How does an antibody grip a surface on which aromatic rings, charged groups and strand edges lie side by side? Rings reward close contact, whereas polar groups give up water at a cost that new partners must repay. Such was the problem posed by the target, a bacterial cupin type-2 domain-containing protein.

Target sequence: MNIFENLPHIEQNSEYFHTLFQKENIEIVKILSNDLQNGEWYNQSEDEWVVLLEGEAQLEFTESARELKKGDYLFIPAYTKHRVSRTSSNALWLAVHFKPSSG

Starting antibody Fv, numbered sequentially along each chain: VH: QVQLQQSGAELMKPGASVKISCKATGYTSNINEIEWVKQRPGHGLEWIGEIDIIIGETHYNEKFKGKATFTADKSSNTAYMQLSSLTSEDSAVYYCARYPRRFPDKGGYWGQGTSVTVSS VL: DIKMTQSPSSMYASLGERVTITCKASQDVESFVNWFQQKPGKSPKTLIYRADTLSDGVPSRFSGSGSGQDYSLTISSLEYEDMGIYYCLQNKEYPYTFGSGTKLEIK

Co-folded model of the target and the binder:
């Protein structure tokens, strides 16, 4: 399987989520975003490691924002309010979520 | 808020086929997997299988292979299940549903059910 | 296929009582367990997913717990509206499988 192949066509200002791997304490998700504007705010109980594999994006936090380009990655600790405030038309993400545990 | 709206009740003859629809409504772009479930009186719930309505990928419970066929129309956000060669054993309420799987999923959804009655 | 053994099959409980329903999986399901409530004539409603996460709009008297093969749903203080049939489901691996259900009645 190749993350970059067979990407679905999705509507503008939308996202598509595809689980690539899932176990009790970890989830790996491929996310496609098409010209997303003002995405939903998240305050999830999971830790998140995310990389932008294609395109451009802005992540917004309560007091700051971060511009991301292809290859940029970051760690978002559990209970950190954030959203994707905008993306290019071809934004492709790989997100890893960690269920709270000793690890 | 996402809702799953199913087609109405069906009264069918043995040997016929029926096609049940499940339309996702509400303003969300993150609905892709739809589950199909059978419920007969006294038999609880049985998982028939699932379809990803965006890419068309399917997974069937082996017990329903050859009985159930899933299709989808992503432009209308609608999943379909066709039941073929109907018998009285196919008389049931059929649900479409979505179970939360990925973080940060917001919850699960169930359709209202479609009653299929196969006359003997 | 993973078998979900749900118990009890039926029970009577009083208003305000603490109620616990259990599901045992035939193998480790890694907390991929959902709990549903079905009232007569209605479609199922999701209560709990991922073993312990309360679905939006579900009263806080409901909780889920467990890991590995052993899972439970607890109602901390039973109310009249809680009557119905409760089901567990594992969605760790295909085919997804339900427990046989627990009918909860108020005496």
């Amino acid at each position: 399987m190749n993350i970059f192949e067979n990407l679905p066509h999705i509507e503008q200002n939308s996202e598509y989520f595809h689980t690539l791997f899932q176990k009790e304490n970890i989830e790996i998700v491929k996310i496609l975003s098409n010209d997303l504007q003002n995405g939903e705010w998240y305050n999830q109980s999971e830790d998140e490691w995310v990389v932008l594999l294609e395109g451009e994006a802005q992540l917004e936090f309560t007091e700051s924002a971060r511009e991301l380009k292809k290859g940029d990655y970051l760690f978002i600790p559990a209970y950190t309010k954030h959203r994707v405030s905008r993306t290019s038309s071809n934004a492709l993400w790989l997100a890893v979520h960690f269920k709270p545990s000793s690890g | 808020q996402v809702q799953l709206q199913q087609s109405g009740a069906e009264l069918m003859k043995p040997g016929a086929s029926v096609k049940i629809s499940c339309k996702a409504t509400g303003y969300t772009s993150n609905i892709n997997e739809i589950e199909w479930v059978k419920q007969r009186p006294g038999h609880g719930l049985e998982w028939i299988g699932e379809i990803d309505i965006i890419i068309g990928e399917t997974h069937y419970n082996e017990k329903f292979k050859g009985k159930a066929t899933f299709t989808a129309d992503k432009s209308s956000n609608t999943a379909y299940m066709q039941l073929s060669s109907l018998t009285s054993e196919d008389s049931a309420v059929y649900y479409c549903a979505r179970y939360p799987r990925r973080f940060p999923d917001k919850g699960g959804y169930w359709g209202q059910g479609t009653s299929v009655t196969v006359s003997s | 296929d993973i078998k979900m053994t749900q118990s009890p099959s039926s029970m009577y409980a009083s208003l305000g009582e603490r109620v616990t329903i259990t599901c045992k999986a035939s193998q480790d399901v890694e907390s991929f367990v959902n709990w549903f409530q079905q009232k007569p004539g209605k479609s199922p409603k999701t209560l709990i997913y991922r073993a312990d996460t309360l679905s939006d709009g579900v009263p806080s008297r409901f909780s889920g717990s467990g890991s590995g093969q052993d899972y439970s749903l607890t109602i901390s203080s039973l109310e009249y509206e809680d009557m119905g049939i409760y089901y567990c489901l594992q969605n760790k691996e295909y085919p997804y499988t339900f427990g046989s259900g627990t009918k909860l009645e108020i005496k």

All structures and binding outcomes were computational predictions, and none was measured. At each step, a script made substitutions in the best design so far, called the template, and the variant was compared with it.

## Step 1: CDR-H3 and CDR-L2

Heavy-chain K106L + light-chain D52Y was predicted to be neutral, and the template stood. Heavy-chain Lys106 had only grazed the target's Glu40, Trp41 and Tyr42, and leucine grazed Glu40 alone. Light-chain position 52 stayed at the margin of the target's Lys99. Apparently, little was at stake in such loose contacts.

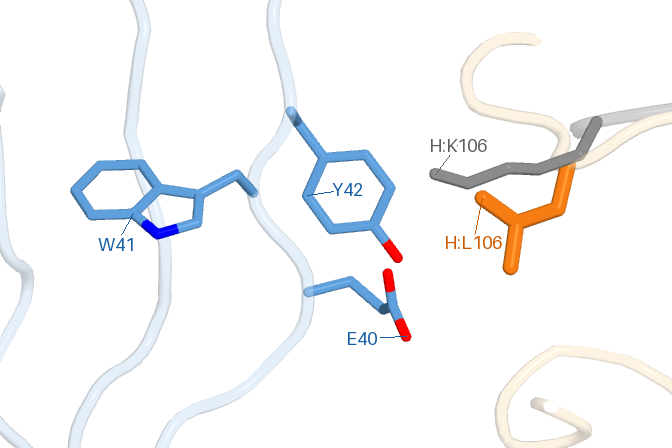
Heavy-chain K106L near target Glu40, Trp41 and Tyr42, with the old side chain gray, the new one orange and target residues blue. These views use one predicted model apiece and draw its polar contacts as dashes; the text counts only contacts that most of the models share.

## Step 2: Heavy-chain position 104

Heavy-chain P104Q was predicted to stabilize the complex. Proline in CDR-H3 had rested against the target's Tyr42. Glutamine kept that contact, reached His97 and hydrogen-bonded to Gln44 and His97, as proline's ring could not. Nearby, heavy-chain Phe103 gained contact with target Asn25 and Ile26, and light-chain Arg50 formed a salt bridge with target Glu27. Removing proline's constraint may have let the loop settle. This variant became the template.

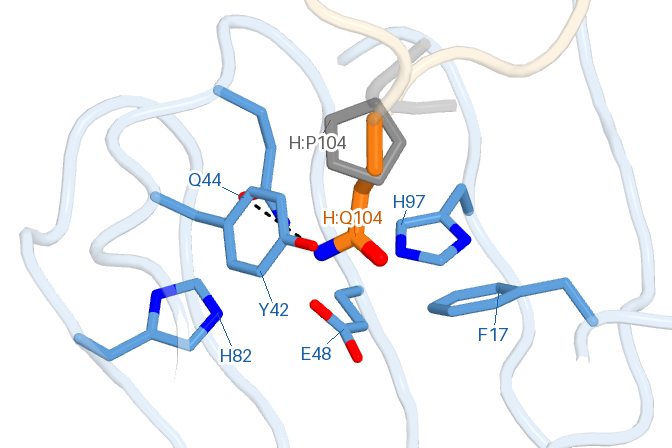
Heavy-chain P104Q among target Tyr42, Gln44 and His97.

## Step 3: Heavy-chain position 103

Predicted affinity decreased with heavy-chain F103N, which was discarded. Phenylalanine had spanned the target's Asn25, Ile26, Glu27, Glu46, His97 and Lys99. Asparagine added a hydrogen bond to Glu27 but no longer reached Asn25, Ile26 or Lys99, and light-chain Arg50 lost its bonds to target Glu24 and Glu27. A small amide evidently could not replace the ring's broad surface.

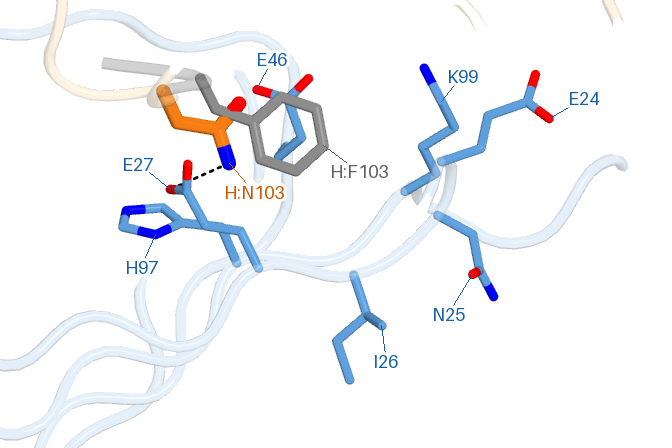
Heavy-chain F103N with target Asn25, Ile26, Glu27, Glu46, His97 and Lys99.

## Step 4: Heavy-chain position 106

Heavy-chain K106R left predicted affinity essentially unchanged and was not retained. In this template, lysine hydrogen-bonded to the backbone of target Trp41 and lay against Tyr42. Arginine kept the bond but exchanged the Tyr42 contact for a salt bridge with Glu40, seemingly an even trade.

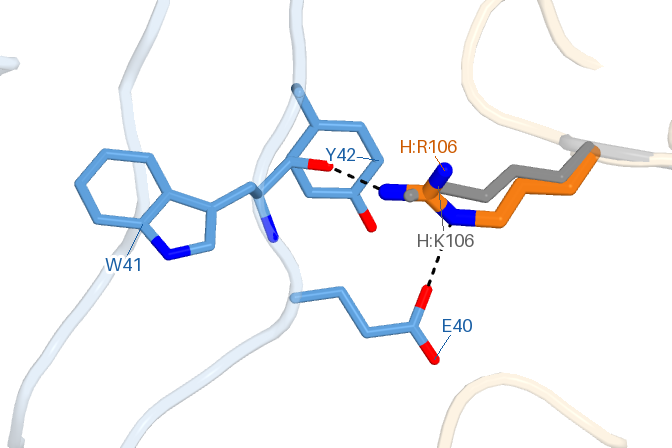
Heavy-chain K106R beside target Glu40, Trp41 and Tyr42.

## Step 5: CDR-H1 and CDR-H3

Heavy-chain N32H + Y99L was predicted to boost binding. Like asparagine, histidine in CDR-H1 contacted the target's Tyr16 and hydrogen-bonded to the Phe17 backbone, but its ring also lay against Phe17. Neither residue at heavy-chain position 99 engaged the target consistently. Heavy-chain Ser29 gained a backbone-to-backbone bond with target Glu15, and light-chain Asp52 a salt bridge with target Lys99, while heavy-chain Ile54 left target Pro8. Histidine offered the more visible explanation, but Leu99 might have reshaped CDR-H3. Both entered the template.

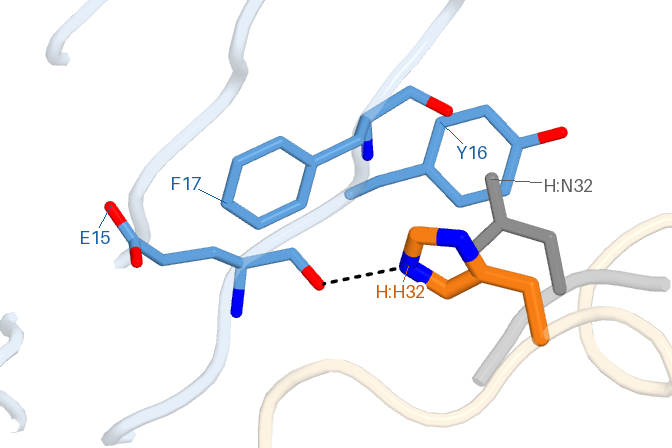
Heavy-chain N32H alongside target Glu15, Tyr16 and Phe17.

## Step 6: Heavy-chain positions 102 and 104

Heavy-chain R102G + Q104G was predicted to destabilize the complex severely and was dropped. Arginine had lain against the target's Phe17 and Glu27, and glutamine against Tyr42 and His97. The glycines made only glancing contact, and bonds from heavy-chain Ser29, heavy-chain Arg101 and light-chain Arg50 disappeared too. Lost surface and a more flexible loop probably both contributed.

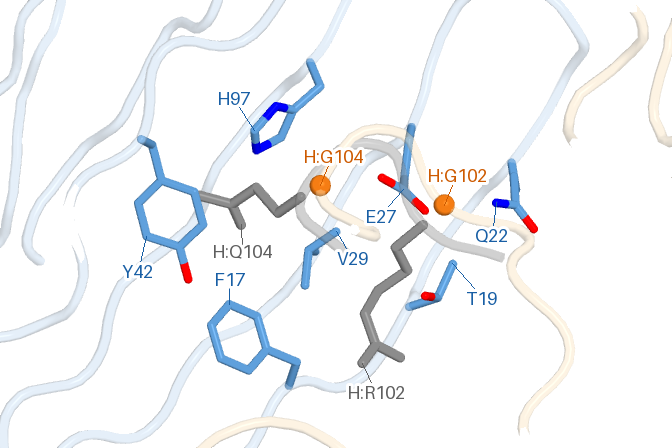
Heavy-chain R102G + Q104G with target Phe17, Glu27, Tyr42 and His97.

## Step 7: CDR-H3 and CDR-L1

The variant with heavy-chain K106L + light-chain F32Y was predicted to bind more weakly, so the template remained. Leucine preserved contact with the target's Glu40 and Tyr42 but could not hydrogen-bond to the Trp41 backbone. Tyrosine gained a hydrogen bond to target Gln22 while losing phenylalanine's contact with Lys23. The heavy-chain Ser29 bond also vanished. K106L had belonged to a neutral pair in step 1, but Lys106 was less engaged then, so either substitution could have been responsible.

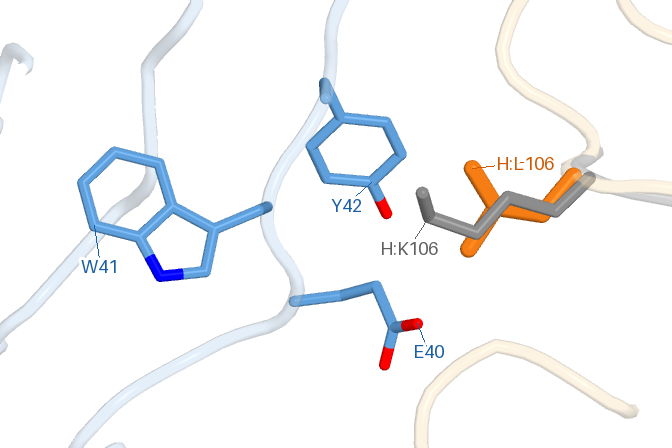
Heavy-chain K106L next to target Glu40, Trp41 and Tyr42.

## Step 8: Heavy-chain positions 27 and 32

Heavy-chain Y27K + H32Y was predicted to be neutral and was not carried forward. At position 27, ring contact with the target's Glu40 gave way to a salt bridge. At position 32, tyrosine reproduced histidine's contacts with target Tyr16 and Phe17, including the backbone bond, and heavy-chain Ile54 regained target Pro8. Either ring seemed acceptable, although opposing effects could have cancelled.

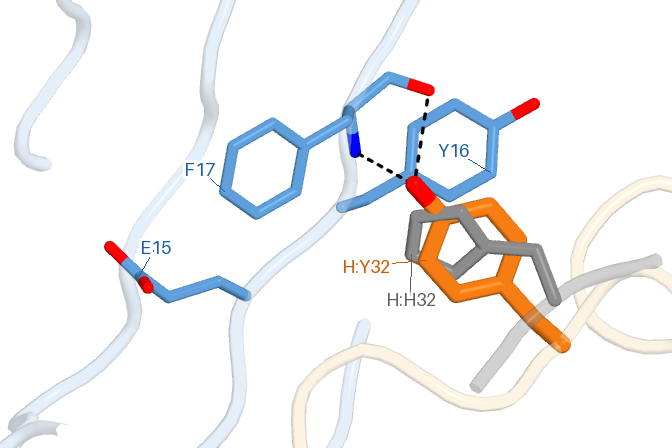
Heavy-chain H32Y with target Glu15, Tyr16 and Phe17.

## Step 9: Heavy-chain position 102

Heavy-chain R102N was predicted to diminish binding and was set aside. Asparagine stayed against the target's Glu27 and hydrogen-bonded to Gln22, but lost Phe17. Arginine's long chain and flat, cationic tip suit a place between an aromatic ring and a carboxylate, which may explain why neither shorter replacement served.

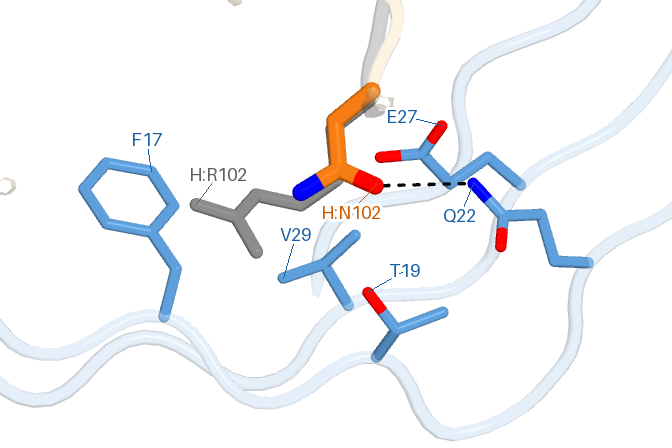
Heavy-chain R102N near target Phe17, Gln22 and Glu27.

## Step 10: Light-chain position 30

Light-chain E30A was predicted to be deleterious, leaving the template unchanged. This CDR-L1 glutamate only brushed the target's Lys23 and Glu24, and alanine brushed Glu24, so direct contacts did not explain the result. Glu30 had formed a salt bridge with Lys23 in the starting design, and some attraction may have persisted.

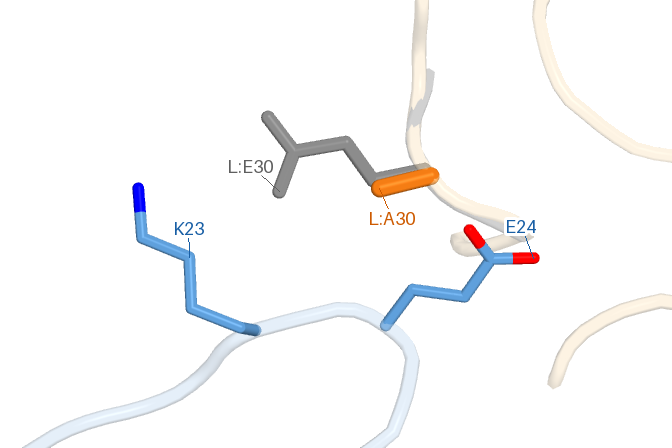
Light-chain E30A beside target Lys23 and Glu24.

## Step 11: Heavy-chain position 101

With heavy-chain R101N, predicted affinity decreased sharply, and the variant was discarded. Arginine had hydrogen-bonded to the target's Gln22 through both backbone and side chain. Asparagine merely skimmed Gln22 and Glu27, and the heavy-chain Ser29 bond was lost. Since even backbone bonding failed, arginine probably helped to position the loop.

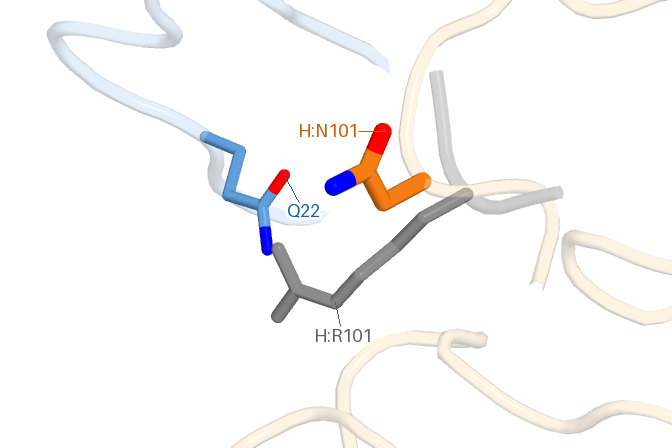
Heavy-chain R101N with target Gln22.

## Step 12: CDR-H2 and CDR-H3

Heavy-chain I54G + F103Y was predicted to diminish binding greatly and was not kept. Glycine gave up isoleucine's close contact with the target's Tyr16. Tyrosine shifted toward target Tyr42 and Gln44 and hydrogen-bonded to Glu48 and His97, abandoning the Asn25–Glu27 stretch and the backbone bond there. Heavy-chain Tyr27, Ser29 and Ile55 also lost contacts. The hydroxyl may have drawn the ring out of place, but its effect could not be separated from the glycine's.

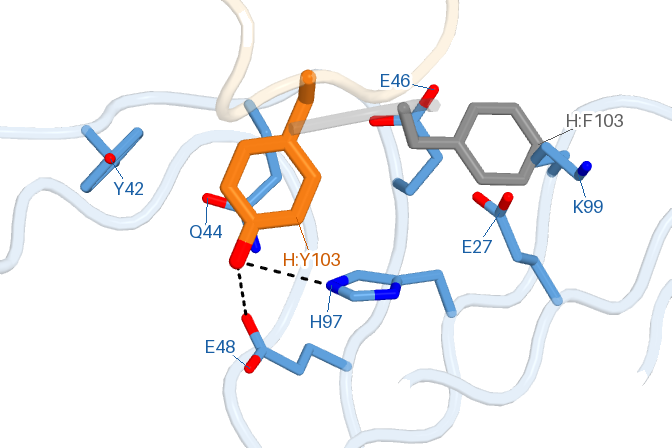
Heavy-chain F103Y among target Glu27, Tyr42, Gln44, Glu48 and His97.

## Step 13: CDR-H1 and CDR-H2

Heavy-chain Y27H + D52R was predicted to destabilize the complex, and the template was retained. Histidine maintained tyrosine's contact with the target's Glu40. Aspartate had touched and hydrogen-bonded to target Tyr16, whereas arginine found no lasting partner. Heavy-chain Ser29 and His32 also lost their bonds to the target backbone. The bulky charge reversal was the likelier cause, though it was not tested alone.

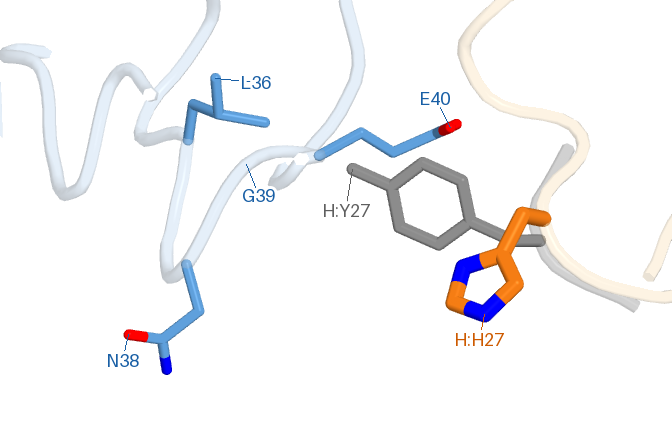
Heavy-chain Y27H near target Asn38, Gly39 and Glu40.

## Step 14: Heavy-chain position 54

The heavy-chain I54Y variant was predicted to bind more weakly and was dropped. Tyrosine kept isoleucine's contact with the target's Tyr16 and also reached Ile10, yet the bond between heavy-chain Ser29 and target Glu15 disappeared. The larger ring may have disturbed the neighboring CDR-H1.

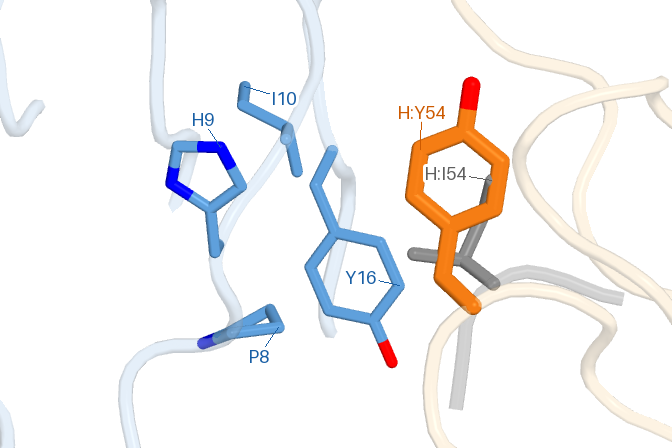
Heavy-chain I54Y with target Pro8, Ile10 and Tyr16.

## Step 15: Heavy-chain positions 103 and 104

Heavy-chain F103K + Q104Y was predicted to be strongly deleterious and was not adopted. Lysine formed a salt bridge with the target's Glu46 but lost phenylalanine's contacts with Asn25, Ile26 and Lys99. Tyrosine extended beyond glutamine to target Phe17, Val29 and Ile31, and hydrogen-bonded to Glu48 and His97. Meanwhile, light-chain Arg50 lost its bonds to the target backbone, and light-chain Asp52 its salt bridge. The new contacts apparently came at the expense of the wider fit.

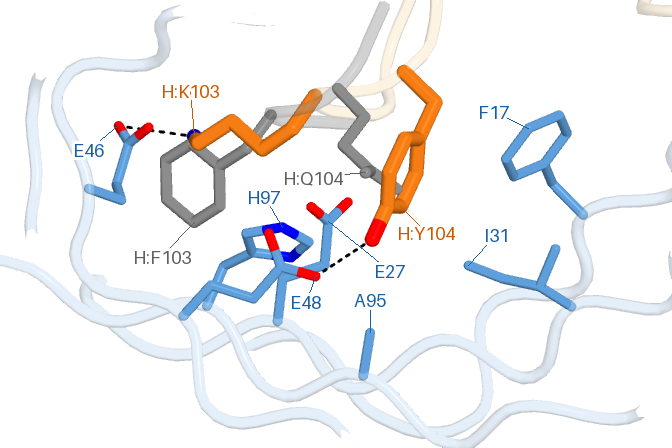
Heavy-chain F103K + Q104Y with target Phe17, Ile31, Glu46, Glu48 and His97.

## What the site favored

The best design carried heavy-chain N32H + Y99L + P104Q. It was predicted to bind far more tightly than the starting antibody, with moderate confidence in the modelled interface.

Final sequence: VH: QVQLQQSGAELMKPGASVKISCKATGYTSNIHEIEWVKQRPGHGLEWIGEIDIIIGETHYNEKFKGKATFTADKSSNTAYMQLSSLTSEDSAVYYCARLPRRFQDKGGYWGQGTSVTVSS VL: DIKMTQSPSSMYASLGERVTITCKASQDVESFVNWFQQKPGKSPKTLIYRADTLSDGVPSRFSGSGSGQDYSLTISSLEYEDMGIYYCLQNKEYPYTFGSGTKLEIK

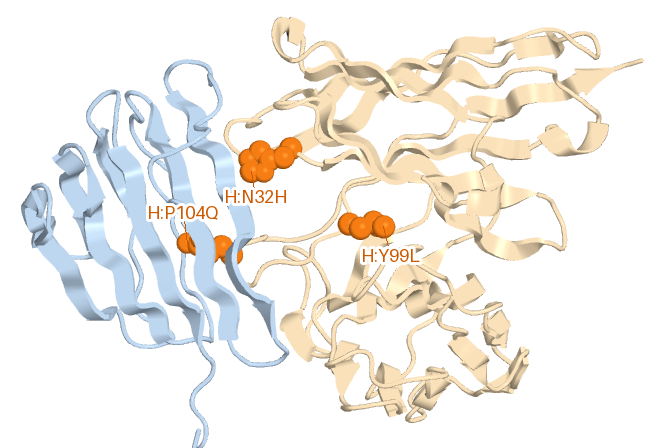
The final complex, with the target pale blue, the binder pale orange and side chains that differ from the start as orange spheres.

The predictions favored an interface centered on heavy-chain CDR-H3: Arg101 bonded to target Gln22, a long Arg102 across Phe17 and Glu27, and the Phe103 ring between Asn25–Glu27 and His97. Heavy-chain Gln104 was preferred to proline against target Tyr42 and His97, although its initial hydrogen bonds did not persist in the final model. Lysine or arginine suited heavy-chain position 106, by the target's Trp41 backbone.

Around target Tyr16 and Phe17, the favored heavy-chain arrangement had a hydrogen-bonding ring at position 32, a short acceptor at 52 and a compact aliphatic group at 54. Histidine at 32 was selected together with Leu99. In the light chain, Glu30 was worth keeping near target Lys23, while Phe32, Arg50 and Asp52 supported the target's Gln22–Glu27 stretch and Lys99.

The predictions argued against shortening heavy-chain Arg101 or Arg102, replacing Phe103, or enlarging Ile54. Above all, they disfavored gaining a hydrogen bond or salt bridge at the price of established close contacts and backbone bonds.